Substitutions in a minibinder against an MPN domain-containing protein

The target is an MPN domain-containing protein from Pseudomonadota.

Target sequence: MNTNVLTEHALSVIYRHACRTYPRECCGFVLADAKVKEGTNIQDELHMADPRRYPRTAANGYTFSVTDTVFLNSSFKTCSPVSVIYHSHPDVGAYFSREDIDKALYAGEPMLPVDYLVVDVAAGNVRGAKLFAWRNGRFECTREFGPSSQDE

Starting binder sequence: MELPFYLEQVEKEINGKRVLVIARRSKEDPSRVLEVFVELLGDGRVLFYDHGDEGAYEEALEAADRKLR

A model of the two together, with the target as the first chain:
Amino acid sequence: MNTNVLTEHALSVIYRHACRTYPRECCGFVLADAKVKEGTNIQDELHMADPRRYPRTAANGYTFSVTDTVFLNSSFKTCSPVSVIYHSHPDVGAYFSREDIDKALYAGEPMLPVDYLVVDVAAGNVRGAKLFAWRNGRFECTREFGPSSQDE
Amino acid sequence: MELPFYLEQVEKEINGKRVLVIARRSKEDPSRVLEVFVELLGDGRVLFYDHGDEGAYEEALEAADRKLR
Repeated sequence: MNTNVLTEHALSVIYRHACRTYPRECCGFVLADAKVKEGTNIQDELHMADPRRYPRTAANGYTFSVTDTVFLNSSFKTCSPVSVIYHSHPDVGAYFSREDIDKALYAGEPMLPVDYLVVDVAAGNVRGAKLFAWRNGRFECTREFGPSSQDE
Repeated sequence: MELPFYLEQVEKEINGKRVLVIARRSKEDPSRVLEVFVELLGDGRVLFYDHGDEGAYEEALEAADRKLR
């Protein structure tokens, strides 16, 4: 059984990031030691630069910055590589979309050895999250999480 | 952990402007580019991004050239 990096503390950091970024998608990383690194979503910047090539905005897409992309790639040579990539879905539910799948695959296989957490944010409030992992040739929801551990 | 990919970072000059070209390449076949950014050095603005099977390094350079004219 593998170590679970999505601790209560990690989820609280992720959920705050998602709420703070709403109504835009947030994105980031959870490392193998359960530390969260908040990323920067540059999707609005891309859209403004070329809306024909990048029709999605940060409201319905995400792209990591160059700095975050370099961090992600470099992490796999360290003792605490990225284990989970997370992003939020404002007002559309926690599902792993066709766009999400296409970004995660290269030639029909996972590009990176990570799982994906999708956070459901509706009207500025987290409703929960779902973890997607590559199983049997497809991404499947393997875990579900409730809204906020902060309700205590 | 060793990935089957690596990031290549190359500085180029396009139309008198310095850019950073970051390409994710297959270790097995480096001519295969899976992801590419072109970033304007100095202010960090991303001039071009492509992700997926159809990524084209030369298209990224051409797109950056058009944007910097």

All structures here are computed, and the effects on binding are predictions that no experiment has tested.

The first mutant combines p.Arg32Val, p.Glu35Met and p.Phe37Gln and is predicted to bind much more weakly than the starting design. Binder Val32 still rests against target Tyr106 but lacks the arginine's hydrogen bond, and position 35 only grazes target Thr69 in either form. On strand 3, Gln37 keeps the phenylalanine's contact with target Val66 but loses Thr69, while binder Arg24 loses its hydrogen bond to target Asn73. A polar amide may suit this patch poorly, although no substitution is isolated.

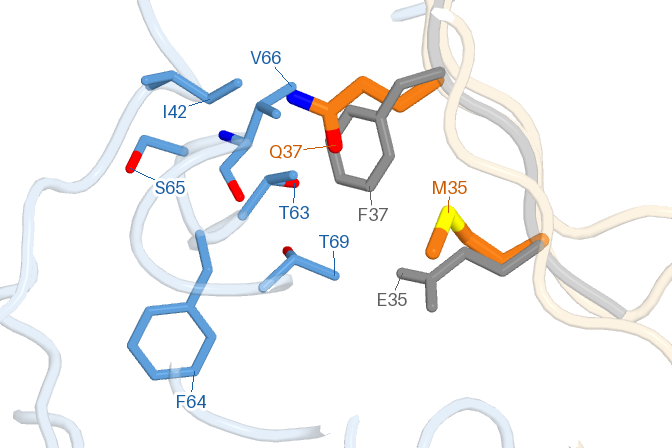
Substitutions p.Phe37Gln and p.Glu35Met near target Val66 and Thr69, with old side chains gray, new ones orange and target residues blue. Only one of the repeated predictions is pictured each time, with dashes for its possible hydrogen bonds; only those that persist from model to model count as bonds in the text.

With p.Asp50Ala alone, the binder is predicted to bind more tightly and becomes the running best. On strand 4, binder Asp50 forms a salt bridge with target Arg53, which alanine hardly reaches. The lost contact does not explain the gain, though the bridge may not repay the cost of stripping water from the carboxylate.

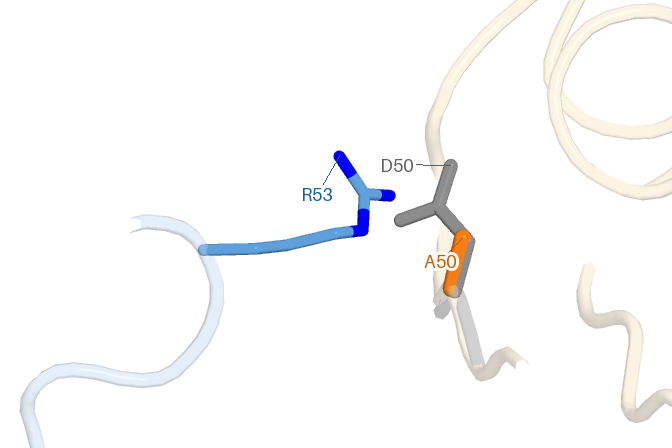
Substitution p.Asp50Ala beside target Arg53.

Adding p.Phe37Val, p.Phe48Trp and p.Lys67Ile gives a mutant predicted to bind much more weakly. In the running best, binder Phe37 lies against target Val66 and Thr69, binder Phe48 lies against target Arg53, and binder Lys67 is peripheral. The mutant cannot be placed reliably, so poor fit after resizing the aromatic side chains is only a possible cause.

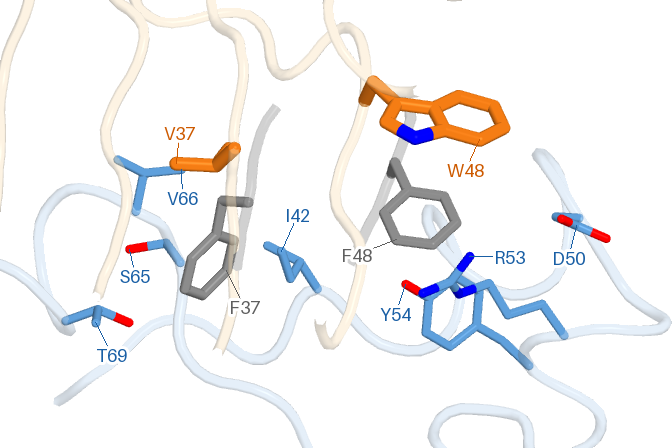
Substitutions p.Phe37Val and p.Phe48Trp with target Arg53, Val66 and Thr69.

The single mutant p.Phe5Ala is predicted to bind much more weakly. Phe5, on binder strand 1, nestles against target Met111 and Leu112, and the alanine version has no dependable bound arrangement. This hydrophobic patch appears to need more nonpolar surface than a methyl group offers.

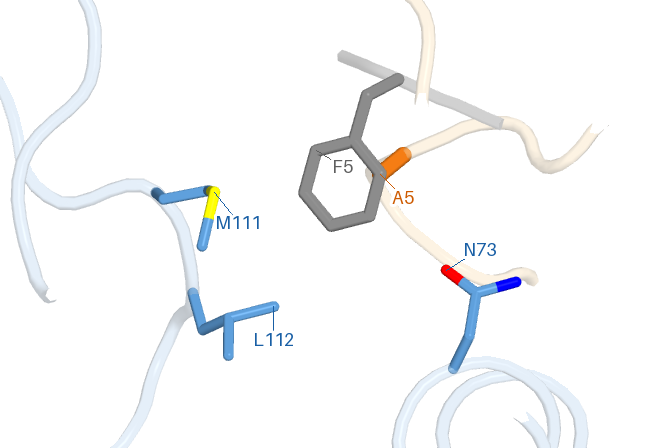
Substitution p.Phe5Ala, overlaid on the earlier design's pose, near target Met111 and Leu112.

Together, p.Ile22Leu, p.Leu34Ala and p.His51Arg yield a design predicted to bind more tightly, and all three are carried forward. On binder strand 2, Leu22 meets target Thr69 and Val70, whereas isoleucine meets Val66. Binder Ala34 keeps target Tyr106 but gives up Met111. Binder Arg51 trades the histidine's hydrogen bond to the backbone of target Lys103 for a salt bridge with target Glu99, while still lying against the like-charged Lys103. Elsewhere, binder Phe5 shifts from target Leu112 to Tyr106, binder Leu7 and Phe37 gain target Thr69 and Thr63 respectively, and binder Met1 loses a backbone hydrogen bond to target Phe76. Either the charge pair or the repacking could account for the gain.

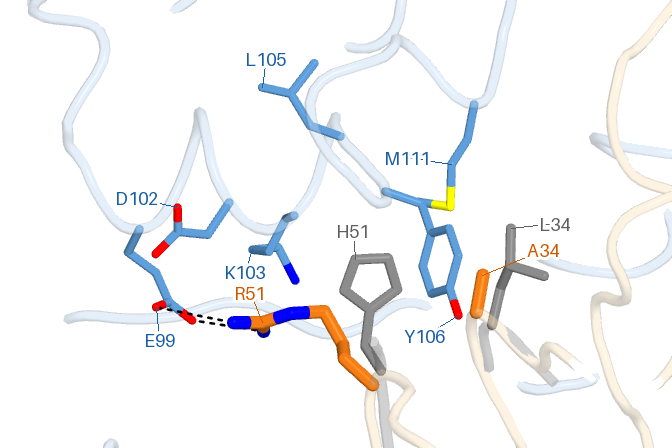
Substitutions p.His51Arg and p.Leu34Ala with target Glu99, Lys103, Tyr106 and Met111.

The p.Leu20Trp mutant is predicted to bind more weakly than this running best. On binder strand 2, Leu20 just brushes target Val66, and tryptophan makes no lasting contact. So small a contact change explains little, although the bulky ring may be hard to accommodate.

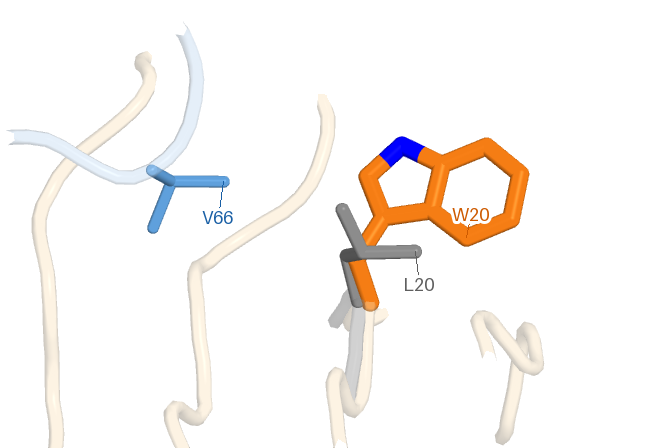
Substitution p.Leu20Trp near target Val66.

A mutant carrying p.Leu22Ile, p.Gly44Thr and p.Val46Trp is predicted to bind much more weakly. Binder Ile22 returns to target Val66, leaving Thr69 and Val70. In a binder loop, Trp46 loses the valine's packing against target Ile42 and Leu46, and Thr44 loses the glycine's faint touch on target Glu45. Binder Tyr49 gains target Tyr54, but the lost hydrophobic contacts plausibly matter more.

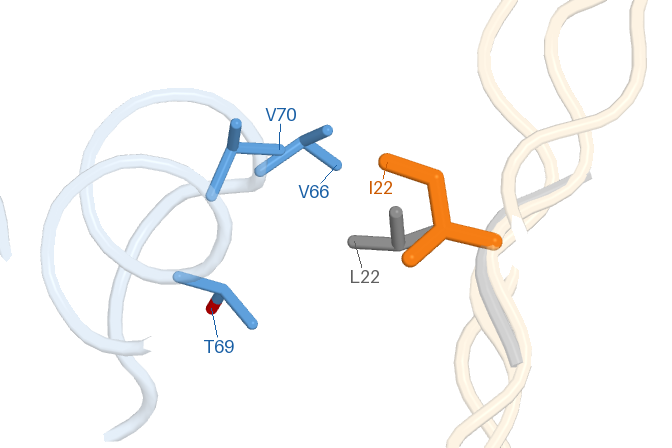
Substitution p.Leu22Ile with target Val66, Thr69 and Val70.

For p.Leu7Glu, p.Glu35Ser and p.Glu59Trp, the prediction is much weaker binding. Beforehand, binder Leu7 sits against target Thr69, Val70 and Asn73, Glu59 on the binder helix pairs with target Arg53, and binder Glu35 is marginal. The mutant gives no trustworthy complex. Burying a charge at position 7 or removing the salt bridge could each be costly.

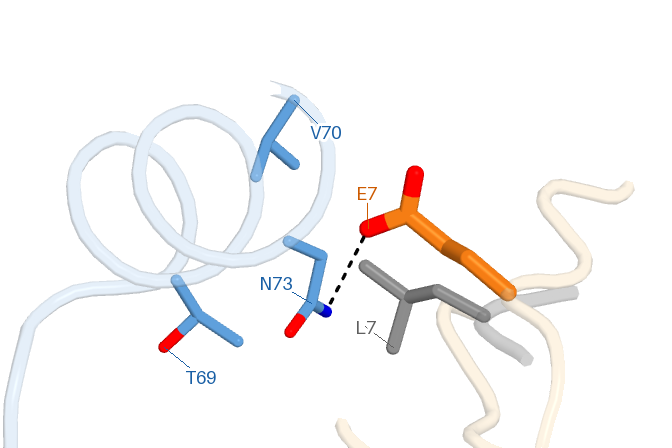
Substitution p.Leu7Glu near target Thr69, Val70 and Asn73.

The combination of p.Arg24Lys, p.Glu35Arg and p.Arg51Glu is predicted to bind much more weakly. It replaces binder Arg24, which hydrogen-bonds to target Asn73, and binder Arg51, which pairs with target Glu99, and it reverses a charge near target Thr69. The new contacts are uncertain, so repulsion between binder Glu51 and target Glu99 is only one candidate explanation.

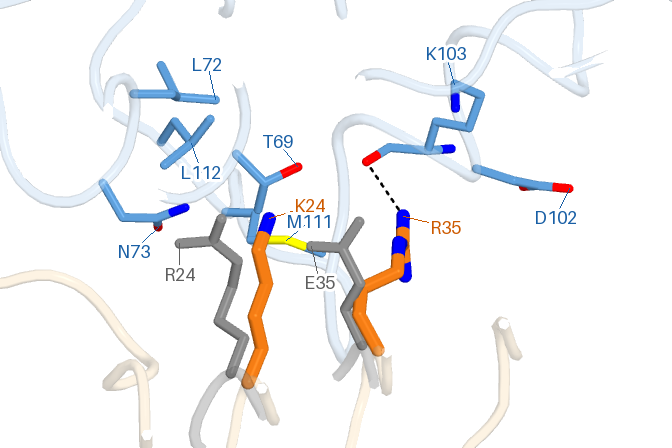
Substitutions p.Arg24Lys and p.Glu35Arg near target Thr69 and Asn73.

With p.Arg32Lys, p.Glu39Gln and p.Ala63Val, the design is predicted to bind more tightly and takes over as the running best. Binder Lys32 and Gln39 retain their predecessors' packing against target Tyr106 and Val66 respectively, and Val63 on the binder helix newly grazes target Arg53. These small changes leave the gain unexplained, though a neutral amide may suit the nonpolar valine better than a carboxylate does.

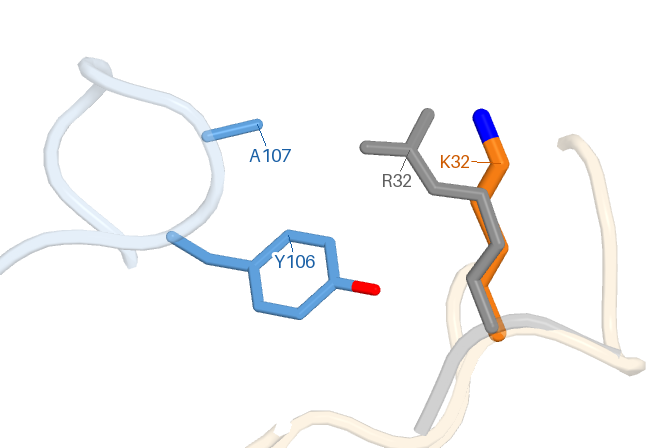
Substitution p.Arg32Lys beside target Tyr106 and Ala107.

Introducing p.Lys12Tyr, p.Gly52Lys and p.Lys67Ile leaves predicted binding about the same, and the running best stands. Where the binder's loop glycine only skims target Tyr106, Lys52 packs against it and hydrogen-bonds to the backbone of target Asp102 and Leu105. Binder positions 12 and 67 stay out of the interface. Binder Tyr49 gains target Tyr54, while binder Leu7 loses target Val70.

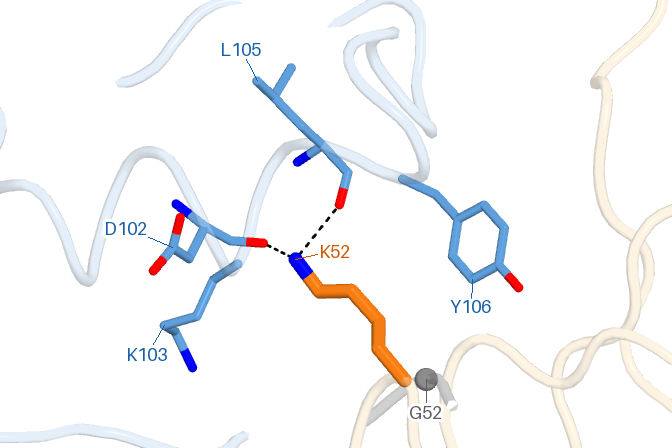
Substitution p.Gly52Lys with target Asp102, Leu105 and Tyr106.

The set p.Gly42Ala, p.Gly52Lys and p.Lys67Ile is predicted to bind about as tightly as the running best and is not kept. Binder Lys52 makes the same new contacts, and binder positions 42 and 67 have no persistent target partner before or after.

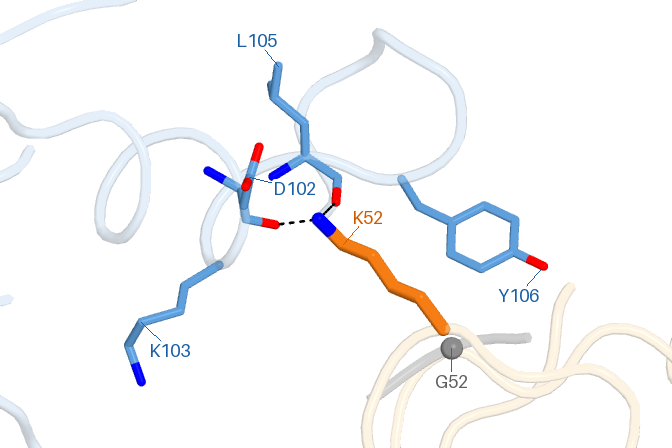
Substitution p.Gly52Lys near target Asp102, Lys103, Leu105 and Tyr106.

Predicted binding is essentially unchanged by p.Leu3Val, p.Leu20Lys and p.Lys32Gly, which are set aside. Binder Val3 preserves the leucine's contacts with target Phe76 and Pro113, and position 20 remains at the fringe of target Val66. Binder Gly32 largely loses target Tyr106, suggesting that a side chain here contributes little.

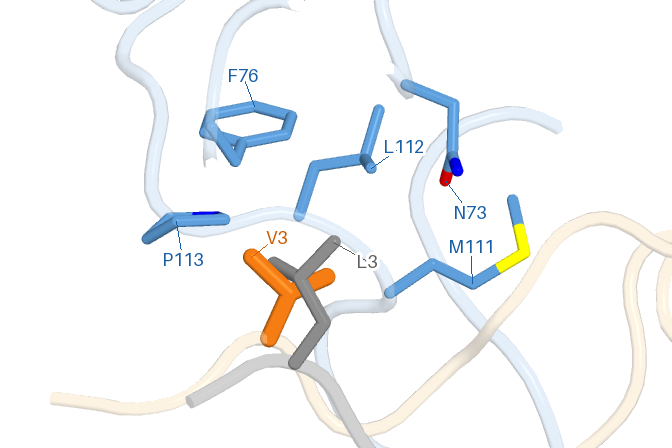
Substitution p.Leu3Val beside target Phe76 and Pro113.

On its own, p.Gly52Lys makes no appreciable difference to predicted binding and is not retained. The lysine again reaches the target backbone and Tyr106, and it now also packs against and forms a salt bridge with target Asp102. Binder Arg51 pairs with that aspartate too, and binder Tyr49 gains target Tyr54. The cost of desolvating and ordering a flexible side chain may cancel these additions.

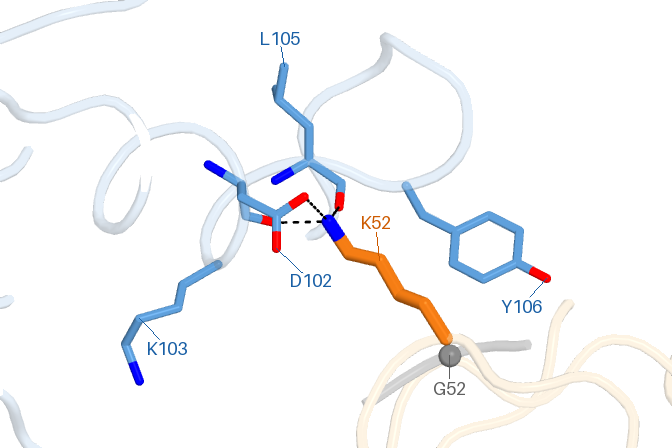
Substitution p.Gly52Lys beside target Asp102 and Tyr106.

The mutant with p.Val33Glu, p.Phe48Tyr and p.Gly52Ile is predicted to bind much more weakly. Binder Tyr48 only brushes target Arg53 and Tyr54, losing the phenylalanine's packing on the arginine, and binder Val46 loses target Ile42. Binder Ile52 and Tyr49 gain packing against target Tyr106 and Tyr54 respectively, while binder position 33 stays marginal. Loosening around strand 4 is a plausible cause, but the substitutions cannot be separated.

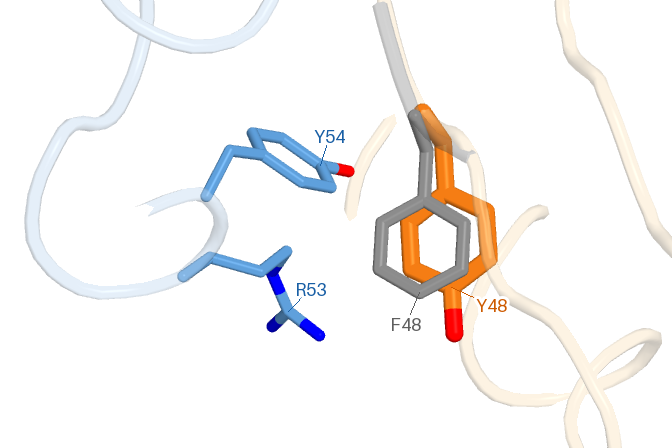
Substitution p.Phe48Tyr with target Arg53 and Tyr54.

The p.Glu35Gln mutant is predicted to bind much as the running best does and does not replace it. Both side chains scarcely reach target Thr69, so this charge seems unimportant. Binder Tyr49 again picks up target Tyr54 without evident benefit.

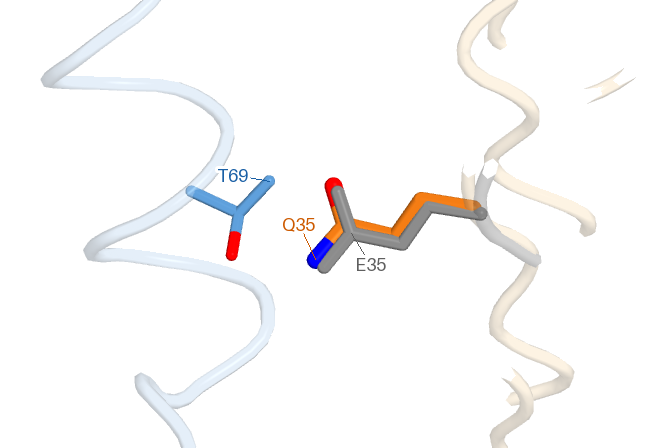
Substitution p.Glu35Gln near target Thr69.

With p.Glu2Asp, predicted binding stays level and the running best is retained. Neither acid holds a target contact from this loop at the binder's N terminus, which probably makes its length immaterial.

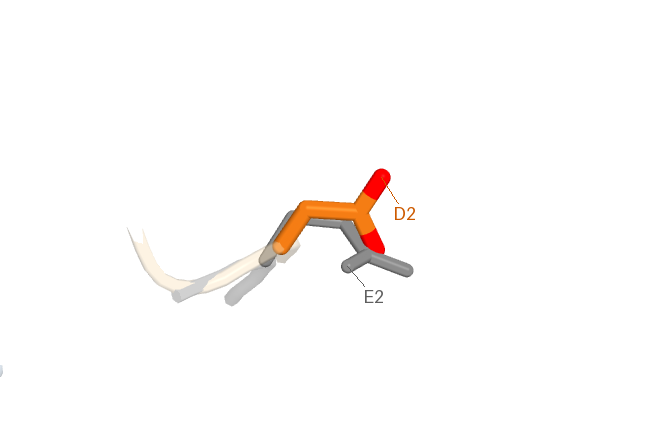
Substitution p.Glu2Asp, with no target residue close enough to be drawn.

The best design overall carries p.Ile22Leu, p.Arg32Lys, p.Leu34Ala, p.Glu39Gln, p.Asp50Ala, p.His51Arg and p.Ala63Val. It is predicted to bind much more tightly than the starting design, with a confidently modeled interface.

Final binder sequence: MELPFYLEQVEKEINGKRVLVLARRSKEDPSKVAEVFVQLLGDGRVLFYARGDEGAYEEALEVADRKLR

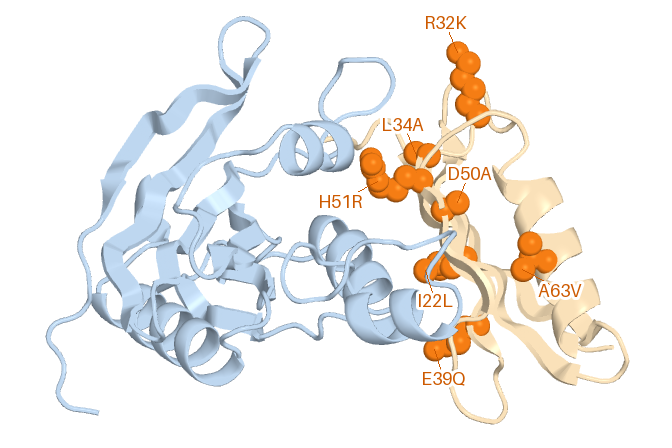
The final complex, with the target pale blue, the binder pale orange and side chains that differ from the start as orange spheres.

For this target, the predictions favor a largely hydrophobic binder face. The clearest case is the large nonpolar Phe5, against target Tyr106 and Met111. Evidence from combined substitutions also supports binder Leu7 and Leu22 on target Thr69 and Val70, binder Phe37 on target Thr63, Val66 and Thr69, a compact binder Val46 on target Ile42 and Leu46, and binder Phe48 on target Arg53. Around this face, the favored design pairs binder Arg24 with target Asn73, binder Arg51 with target Glu99, and binder Glu59 with target Arg53, and alanine is preferred to aspartate at binder position 50. The predictions disfavor alanine at binder position 5 and tryptophan at 20, as well as combinations that put polar groups at 7 or 37, extra bulk at 46 or 48, or an acid at 51. Extra polar contacts from binder position 52 bring no predicted gain.